# Fitting a minibinder to a Paenibacillus acetyltransferase

A surface that mixes charged, aromatic and aliphatic side chains poses a chemical problem: a binder must cover the greasy parts without stripping water from charges and leaving them unpaired. The surface here belonged to a GNAT family N-acetyltransferase from Paenibacillus.

Target sequence: MEHWYIWQPKVTNALKTINDQLYHKLAADFSLIMGAEVSVSILKHEDSWKICYQAPHSESDLFTFIFSLYDPAKKEYLYSGFEIEEPTIDIHKLLVLPQGQGLATQIIYKFLEKMTEMQSFSRIVLRAESKDEAKFWQRFGFQFKARTSPYLPAMSLNLKPDIGKSKSLHVNIRYKSI

Starting minibinder, 70 residues: SFSELFKRALEEGGSVEKLYKMSVEEMMELIRKYVKKFFDMDPDDEEDLRDLAEYIYRDVDFEYNFKVKR

This is the structural model for those sequences.
Amino acid sequence: MEHWYIWQPKVTNALKTINDQLYHKLAADFSLIMGAEVSVSILKHEDSWKICYQAPHSESDLFTFIFSLYDPAKKEYLYSGFEIEEPTIDIHKLLVLPQGQGLATQIIYKFLEKMTEMQSFSRIVLRAESKDEAKFWQRFGFQFKARTSPYLPAMSLNLKPDIGKSKSLHVNIRYKSI
Amino acid sequence: SFSELFKRALEEGGSVEKLYKMSVEEMMELIRKYVKKFFDMDPDDEEDLRDLAEYIYRDVDFEYNFKVKR
Repeated sequence: MEHWYIWQPKVTNALKTINDQLYHKLAADFSLIMGAEVSVSILKHEDSWKICYQAPHSESDLFTFIFSLYDPAKKEYLYSGFEIEEPTIDIHKLLVLPQGQGLATQIIYKFLEKMTEMQSFSRIVLRAESKDEAKFWQRFGFQFKARTSPYLPAMSLNLKPDIGKSKSLHVNIRYKSI
Repeated sequence: SFSELFKRALEEGGSVEKLYKMSVEEMMELIRKYVKKFFDMDPDDEEDLRDLAEYIYRDVDFEYNFKVKR
């Protein structure tokens, strides 16, 4: 598959490298939330980077968080149906155990805080695997894509330098005391 | 649910490695008989079946490359 790369003034920093130290520091933040050591694996692809967080690396993973980082690529599409015309984070998997303790919520708030501060990506996209998962993502301000599959609906969240007030992102002091 | 469908696809395919090596069309045929049960999806709706098969492949691709437990 050939990708059309559009040169853009603010894309040069994301074209060839990522800030590895940021993602390693984020693993430390996730470790504090999970109460267990979180490791990170970074795999470079031609037009994307894949990031995988895991904790612990025993037989029963307590935490798995996987996403990809895409540079703009004209006329290319993600599996979610979103065009890659802007810097995009694509979330593939979030598993957090034990359930029902708000850990997943804390992980996503921390992630959104850091990605918003970094200002390297303009949106996050995903596909919900159930109605309950869609409701989970909606609490953070993710919205359904128009004309999306009823079985695996695509959702997105717009990241902007001034996003602190998105409908479901009531980011506040709740995360500073962790 | 997707989790149930994925588990069944893995059982039918034999391994993450075997699923990773399938074409989208092979994945579609692997899951066709389960999509009504787990998604109330018409197994003859080729567009929706392909979309689901491509999504399974994406998930398999991550498990294969990162050796993540499902």

Every structure and every effect on binding described here came from computation, not experiment. Each mutant was built on and compared with the incumbent, the best design so far.

1. E54Y gave about the same predicted binding as the starting design. The glutamate, on binder helix 4, had rested against target Y79, whereas tyrosine only grazed target I6 and Y79. New contacts at the binder's tail brought no net benefit, and the replacement was dropped.

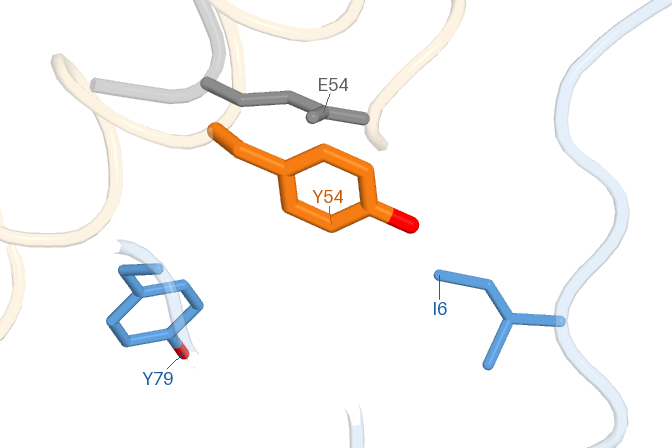
E54Y near target I6 and Y79, with the old side chain gray, the new one orange and target residues blue. Each close-up shows one of several predicted models, with close polar atoms joined by dashes; some don't hold up in repeat predictions, and the text doesn't count them.

2. D51E/Y55F/F66W against the incumbent: a large predicted advantage to the incumbent. Binder E51 kept the salt bridge to target R127, but F55 lost the hydrogen bond to target E129, and W66 lost contact with target K50. The binder also shifted, and no single replacement could be blamed.

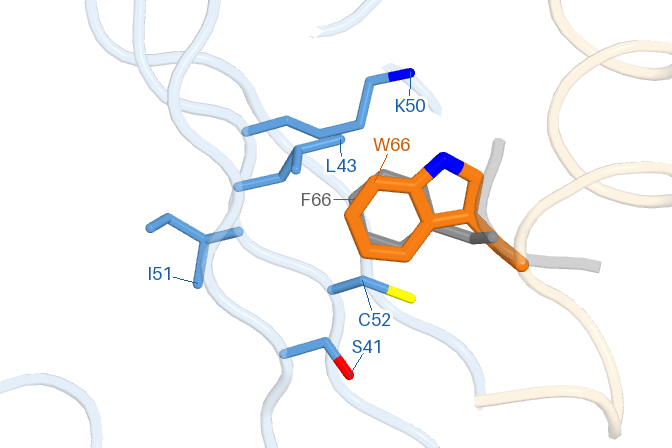
F66W among target S41, L43, K50 and C52.

3. For M41Q/E63P, the prediction was a large loss of affinity. Binder M41 had lain against target Y151, while E63 had no stable partner. The mutant could not be placed reliably, so contacts offered no explanation, although proline may have disrupted helix 4.

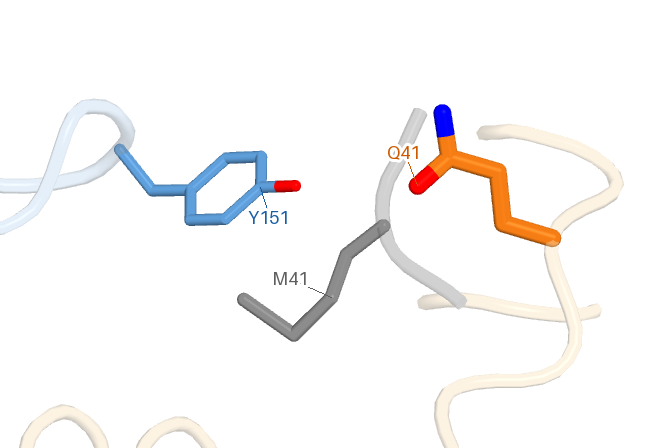
M41Q near target Y151, with the mutant laid onto the earlier design's pose.

4. F2V/D48A amounted to an upgrade in modelled binding and became the incumbent. Binder V2 still touched target E129, and A48 kept target Y151 while adding W4 as the binder moved. Removing a carboxylate beside aromatic rings may have made burial easier, but neither replacement was tested alone.

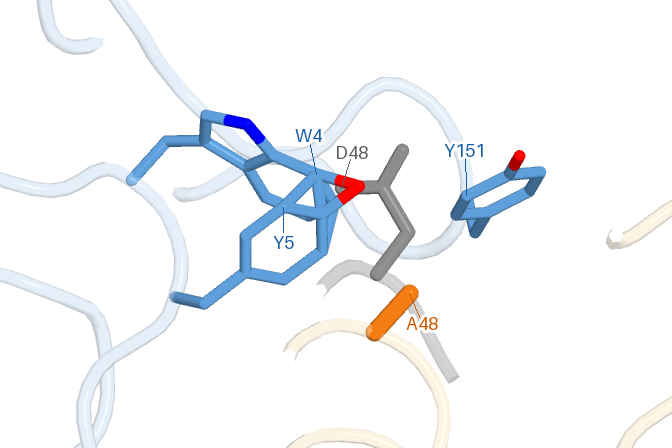
D48A beside target W4, Y5 and Y151.

5. Given D61Q, the mutant was expected to fall short of the incumbent. Binder D61 had formed a salt bridge with target K50, whereas neutral glutamine found no lasting contact. This single replacement suggested that negative charge near that lysine was useful.

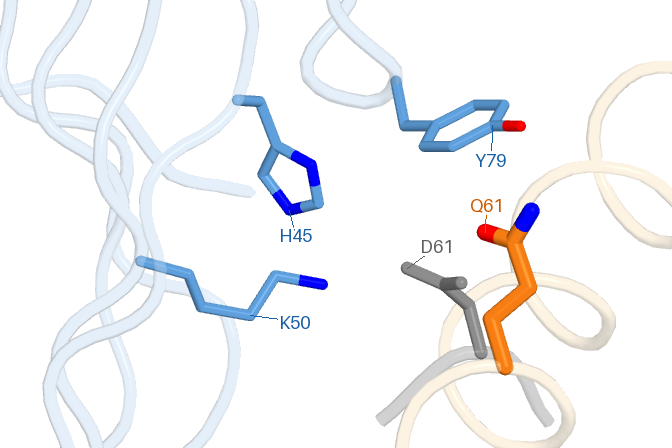
D61Q with target H45, K50 and Y79.

6. M41R/Y55F underperformed the incumbent by a wide predicted margin. Binder M41 had contacted target Y151, and Y55 had hydrogen-bonded to target E129. Phenylalanine lacks the hydroxyl for that bond, but without a trustworthy model of the complex the cause remained uncertain.

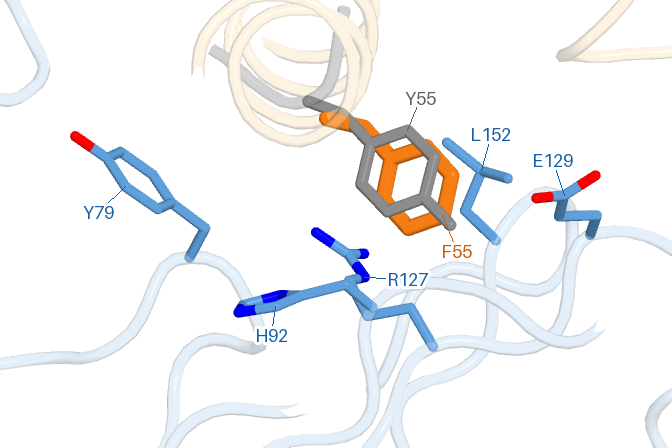
Y55F with target R127, E129 and L152.

7. D51W/F62H produced much looser predicted binding. Binder W51 lay against target R127, S149 and L152 but gave up the salt bridge to R127. Binder H62 kept target I66 while losing K50 and H92. Either change could have been responsible.

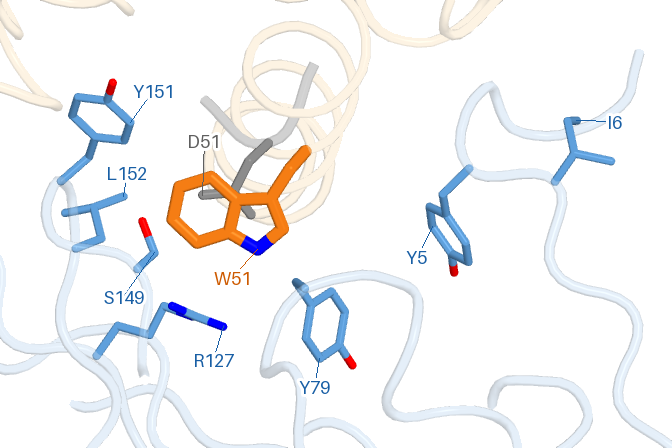
D51W near target R127, S149 and L152.

8. A48L/D51S/E54I versus the incumbent: the computed advantage lay heavily with the incumbent. Binder L48 lost target W4, and S51 offered target R127 a hydrogen bond in place of a salt bridge. The new packing of binder I54 against target W7 and Y79 apparently did not compensate.

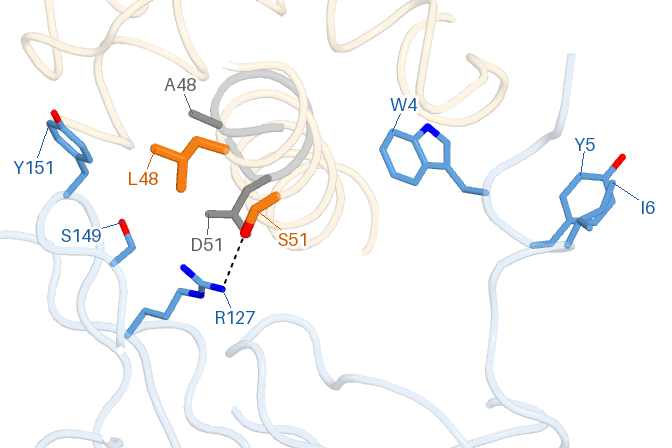
A48L/D51S with target W4, R127 and Y151.

9. For V2R/D40V/R58L, the predicted outcome was a steep loss of affinity. Binder R2 gained a salt bridge to target E129, and position 40 still only brushed target Y151. Binder L58, however, lost arginine's salt bridge to target D90 and hydrogen bond to target H92, a plausible cause that this mutant did not isolate.

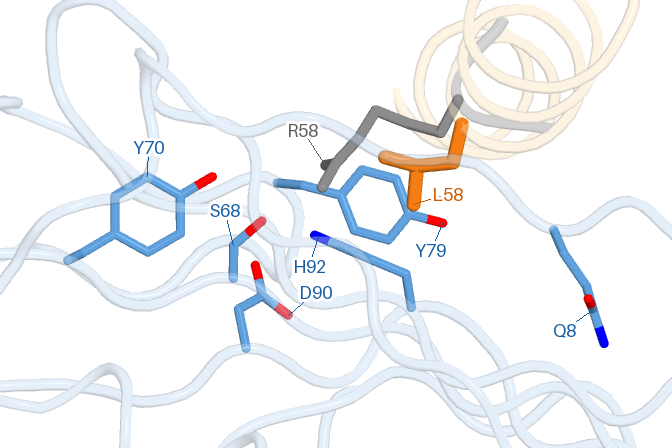
R58L facing target Y79, D90 and H92.

10. V24W was a severe downgrade to modelled binding. Binder V24, on helix 3, had made no consistent target contact, and the mutant had no dependable placement. The contacts did not explain this result; the bulky indole may have disturbed the binder's own fold.

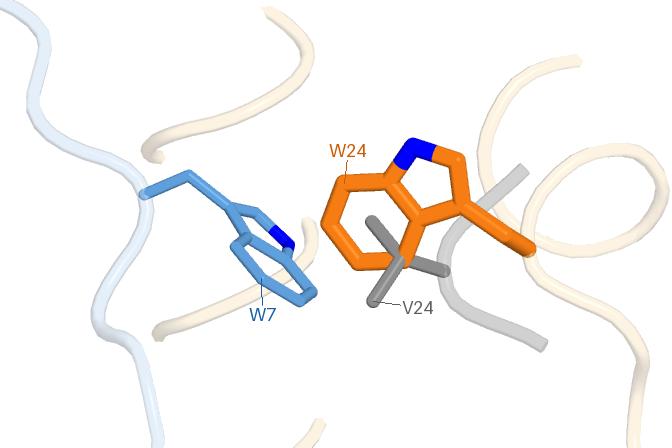
V24W and target W7, with the mutant laid onto the earlier design's pose.

11. With Y55I/R58K, the mutant was expected to bind far less well than the incumbent. Binder K58 preserved the salt bridge to target D90 but lost the hydrogen bond to target H92, while I55 no longer reached target E129. Conserving the charge at binder position 58 was not enough in this combination.

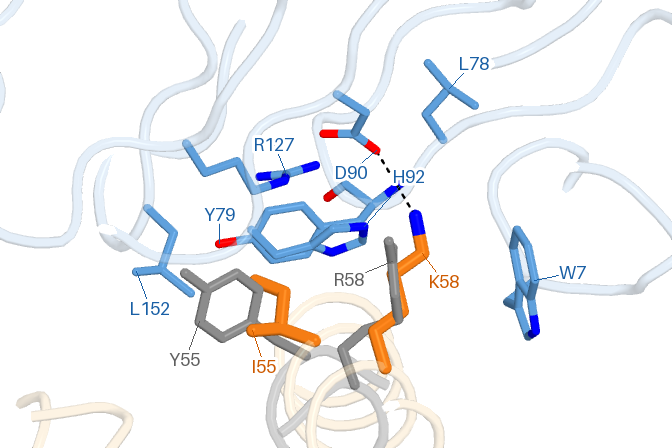
Y55I/R58K among target Y79, D90, H92 and R127.

12. N65Y roughly matched the incumbent in predicted binding and was not retained. Tyrosine kept asparagine's contact with target L43 and added packing and a hydrogen bond to target H45, while binder A48 lost target W4. Added contacts thus did not guarantee a better prediction.

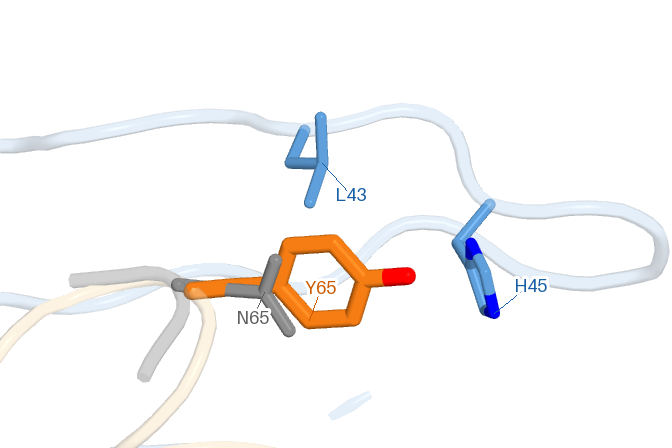
N65Y beside target L43 and H45.

13. F62D produced tighter predicted binding and was carried forward. Phenylalanine had rested against target K50, I66 and H92. Aspartate still touched I66 and H92, but also formed a salt bridge with K50 and a hydrogen bond with H92 as the binder shifted. A carboxylate apparently suited these polar neighbours better than a nonpolar ring did.

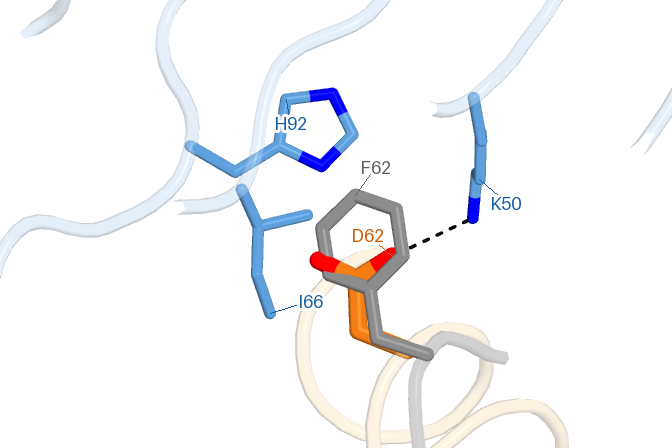
F62D with target K50, I66 and H92.

14. D51V/E54W/Y57M against the incumbent: the predicted advantage went to the mutant, which took its place. Binder V51 traded the salt bridge with target R127 for packing, W54 settled against target Y79, which glutamate had only skimmed, and position 57 still had no regular partner. In the binder's tail, V68 gained target Q54 and I66, and K69 made a backbone hydrogen bond to target K93. Better packing probably outweighed the lost ion pair, but the credit belonged to the whole set.

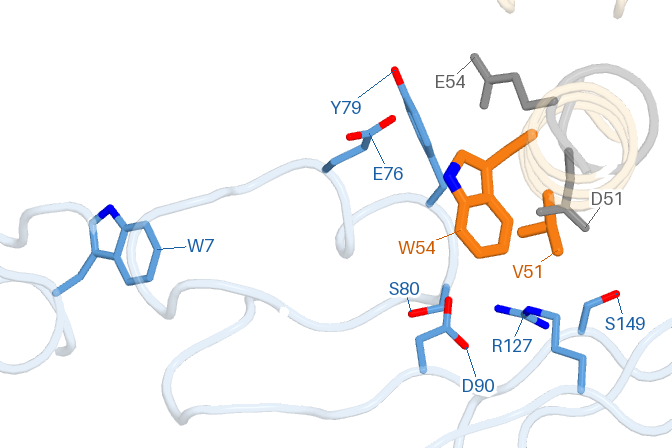
D51V/E54W with target W7, Y79 and R127.

15. For F39H/D45E, affinity was predicted to fall. Binder F39 had leaned on target Y151 and D45 had grazed it, but neither new residue held a target contact. Losing the aromatic packing seemed the likelier cause, although the replacements were not separated.

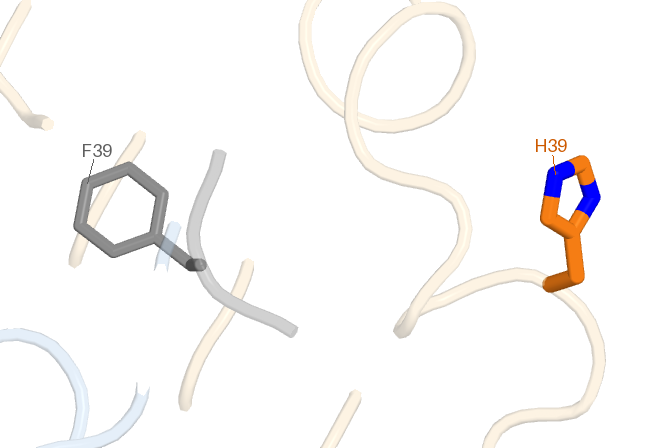
F39H, with the old binder laid onto the new pose and no target residue close enough to draw.

16. R58W counted as a downgrade to computed binding. Tryptophan lay against target Y79, D90 and H92 but could not reproduce arginine's salt bridge to D90. Covering that carboxylate without balancing its charge was probably costly, as it may have been with leucine earlier.

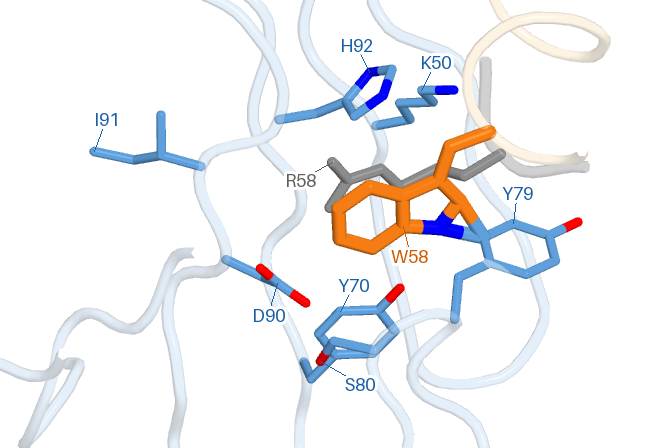
R58W among target Y79, D90 and H92.

17. Given Y55D, the mutant was expected to fall far short of the incumbent. Tyrosine had contacted target R127, E129 and L152 and hydrogen-bonded to E129. Aspartate packed only against L152 and put a negative charge near E129, while binder V51 and V68 lost contacts as the binder moved. Repulsion and lost packing probably both contributed.

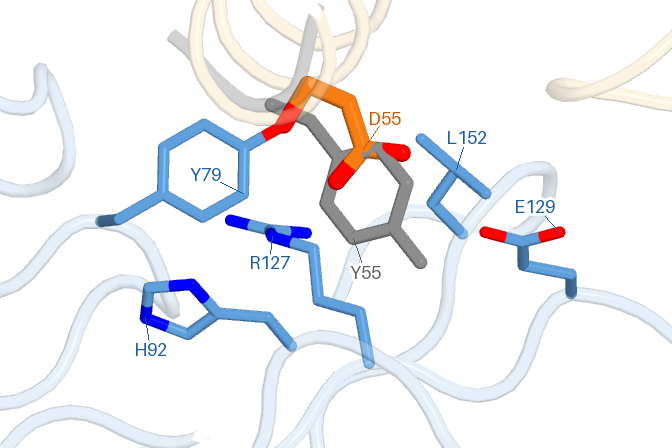
Y55D near target R127, E129 and L152.

The best design overall was mutant 14, which carried F2V/D48A/D51V/E54W/Y57M/F62D. It was predicted to bind far better than the starting design, and its interface was modelled with confidence.

Final sequence: SVSELFKRALEEGGSVEKLYKMSVEEMMELIRKYVKKFFDMDPDDEEALRVLAWYIMRDVDDEYNFKVKR

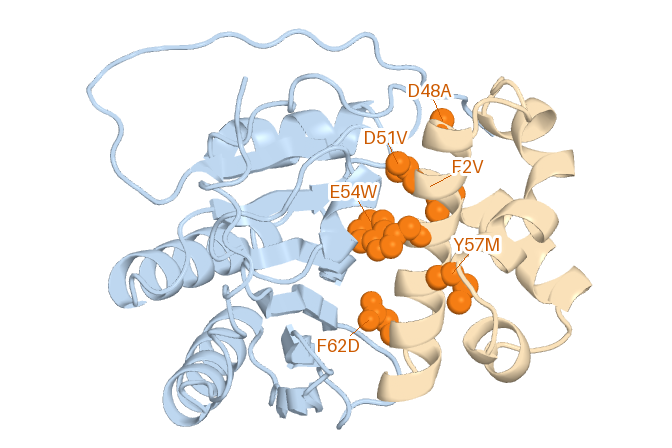
The final complex, with the target pale blue, the binder pale orange and side chains that differ from the start as orange spheres.

The predictions favored a binder whose helix 4 carried most of the interface and answered the target's polar groups. At binder position 55 they favored tyrosine, with a ring for target R127 and L152 and a hydroxyl for target E129. Every mutant that replaced it fared far worse, though only aspartate was tried alone. They also favored arginine at binder position 58, opposite target D90, and aspartates at 61 and 62, beside target K50.

Around this centre, the support came from combined replacements. The preferred binder had small nonpolar side chains at 2, 48 and 51 and tryptophan at 54 against target Y79. It retained F39 and M41 against target Y151, and F66 against target S41, L43, K50 and C52. The predictions argued against an acid at binder position 55, uncharged side chains at 58 or 61, tryptophan at 24 and, less certainly, proline within helix 4.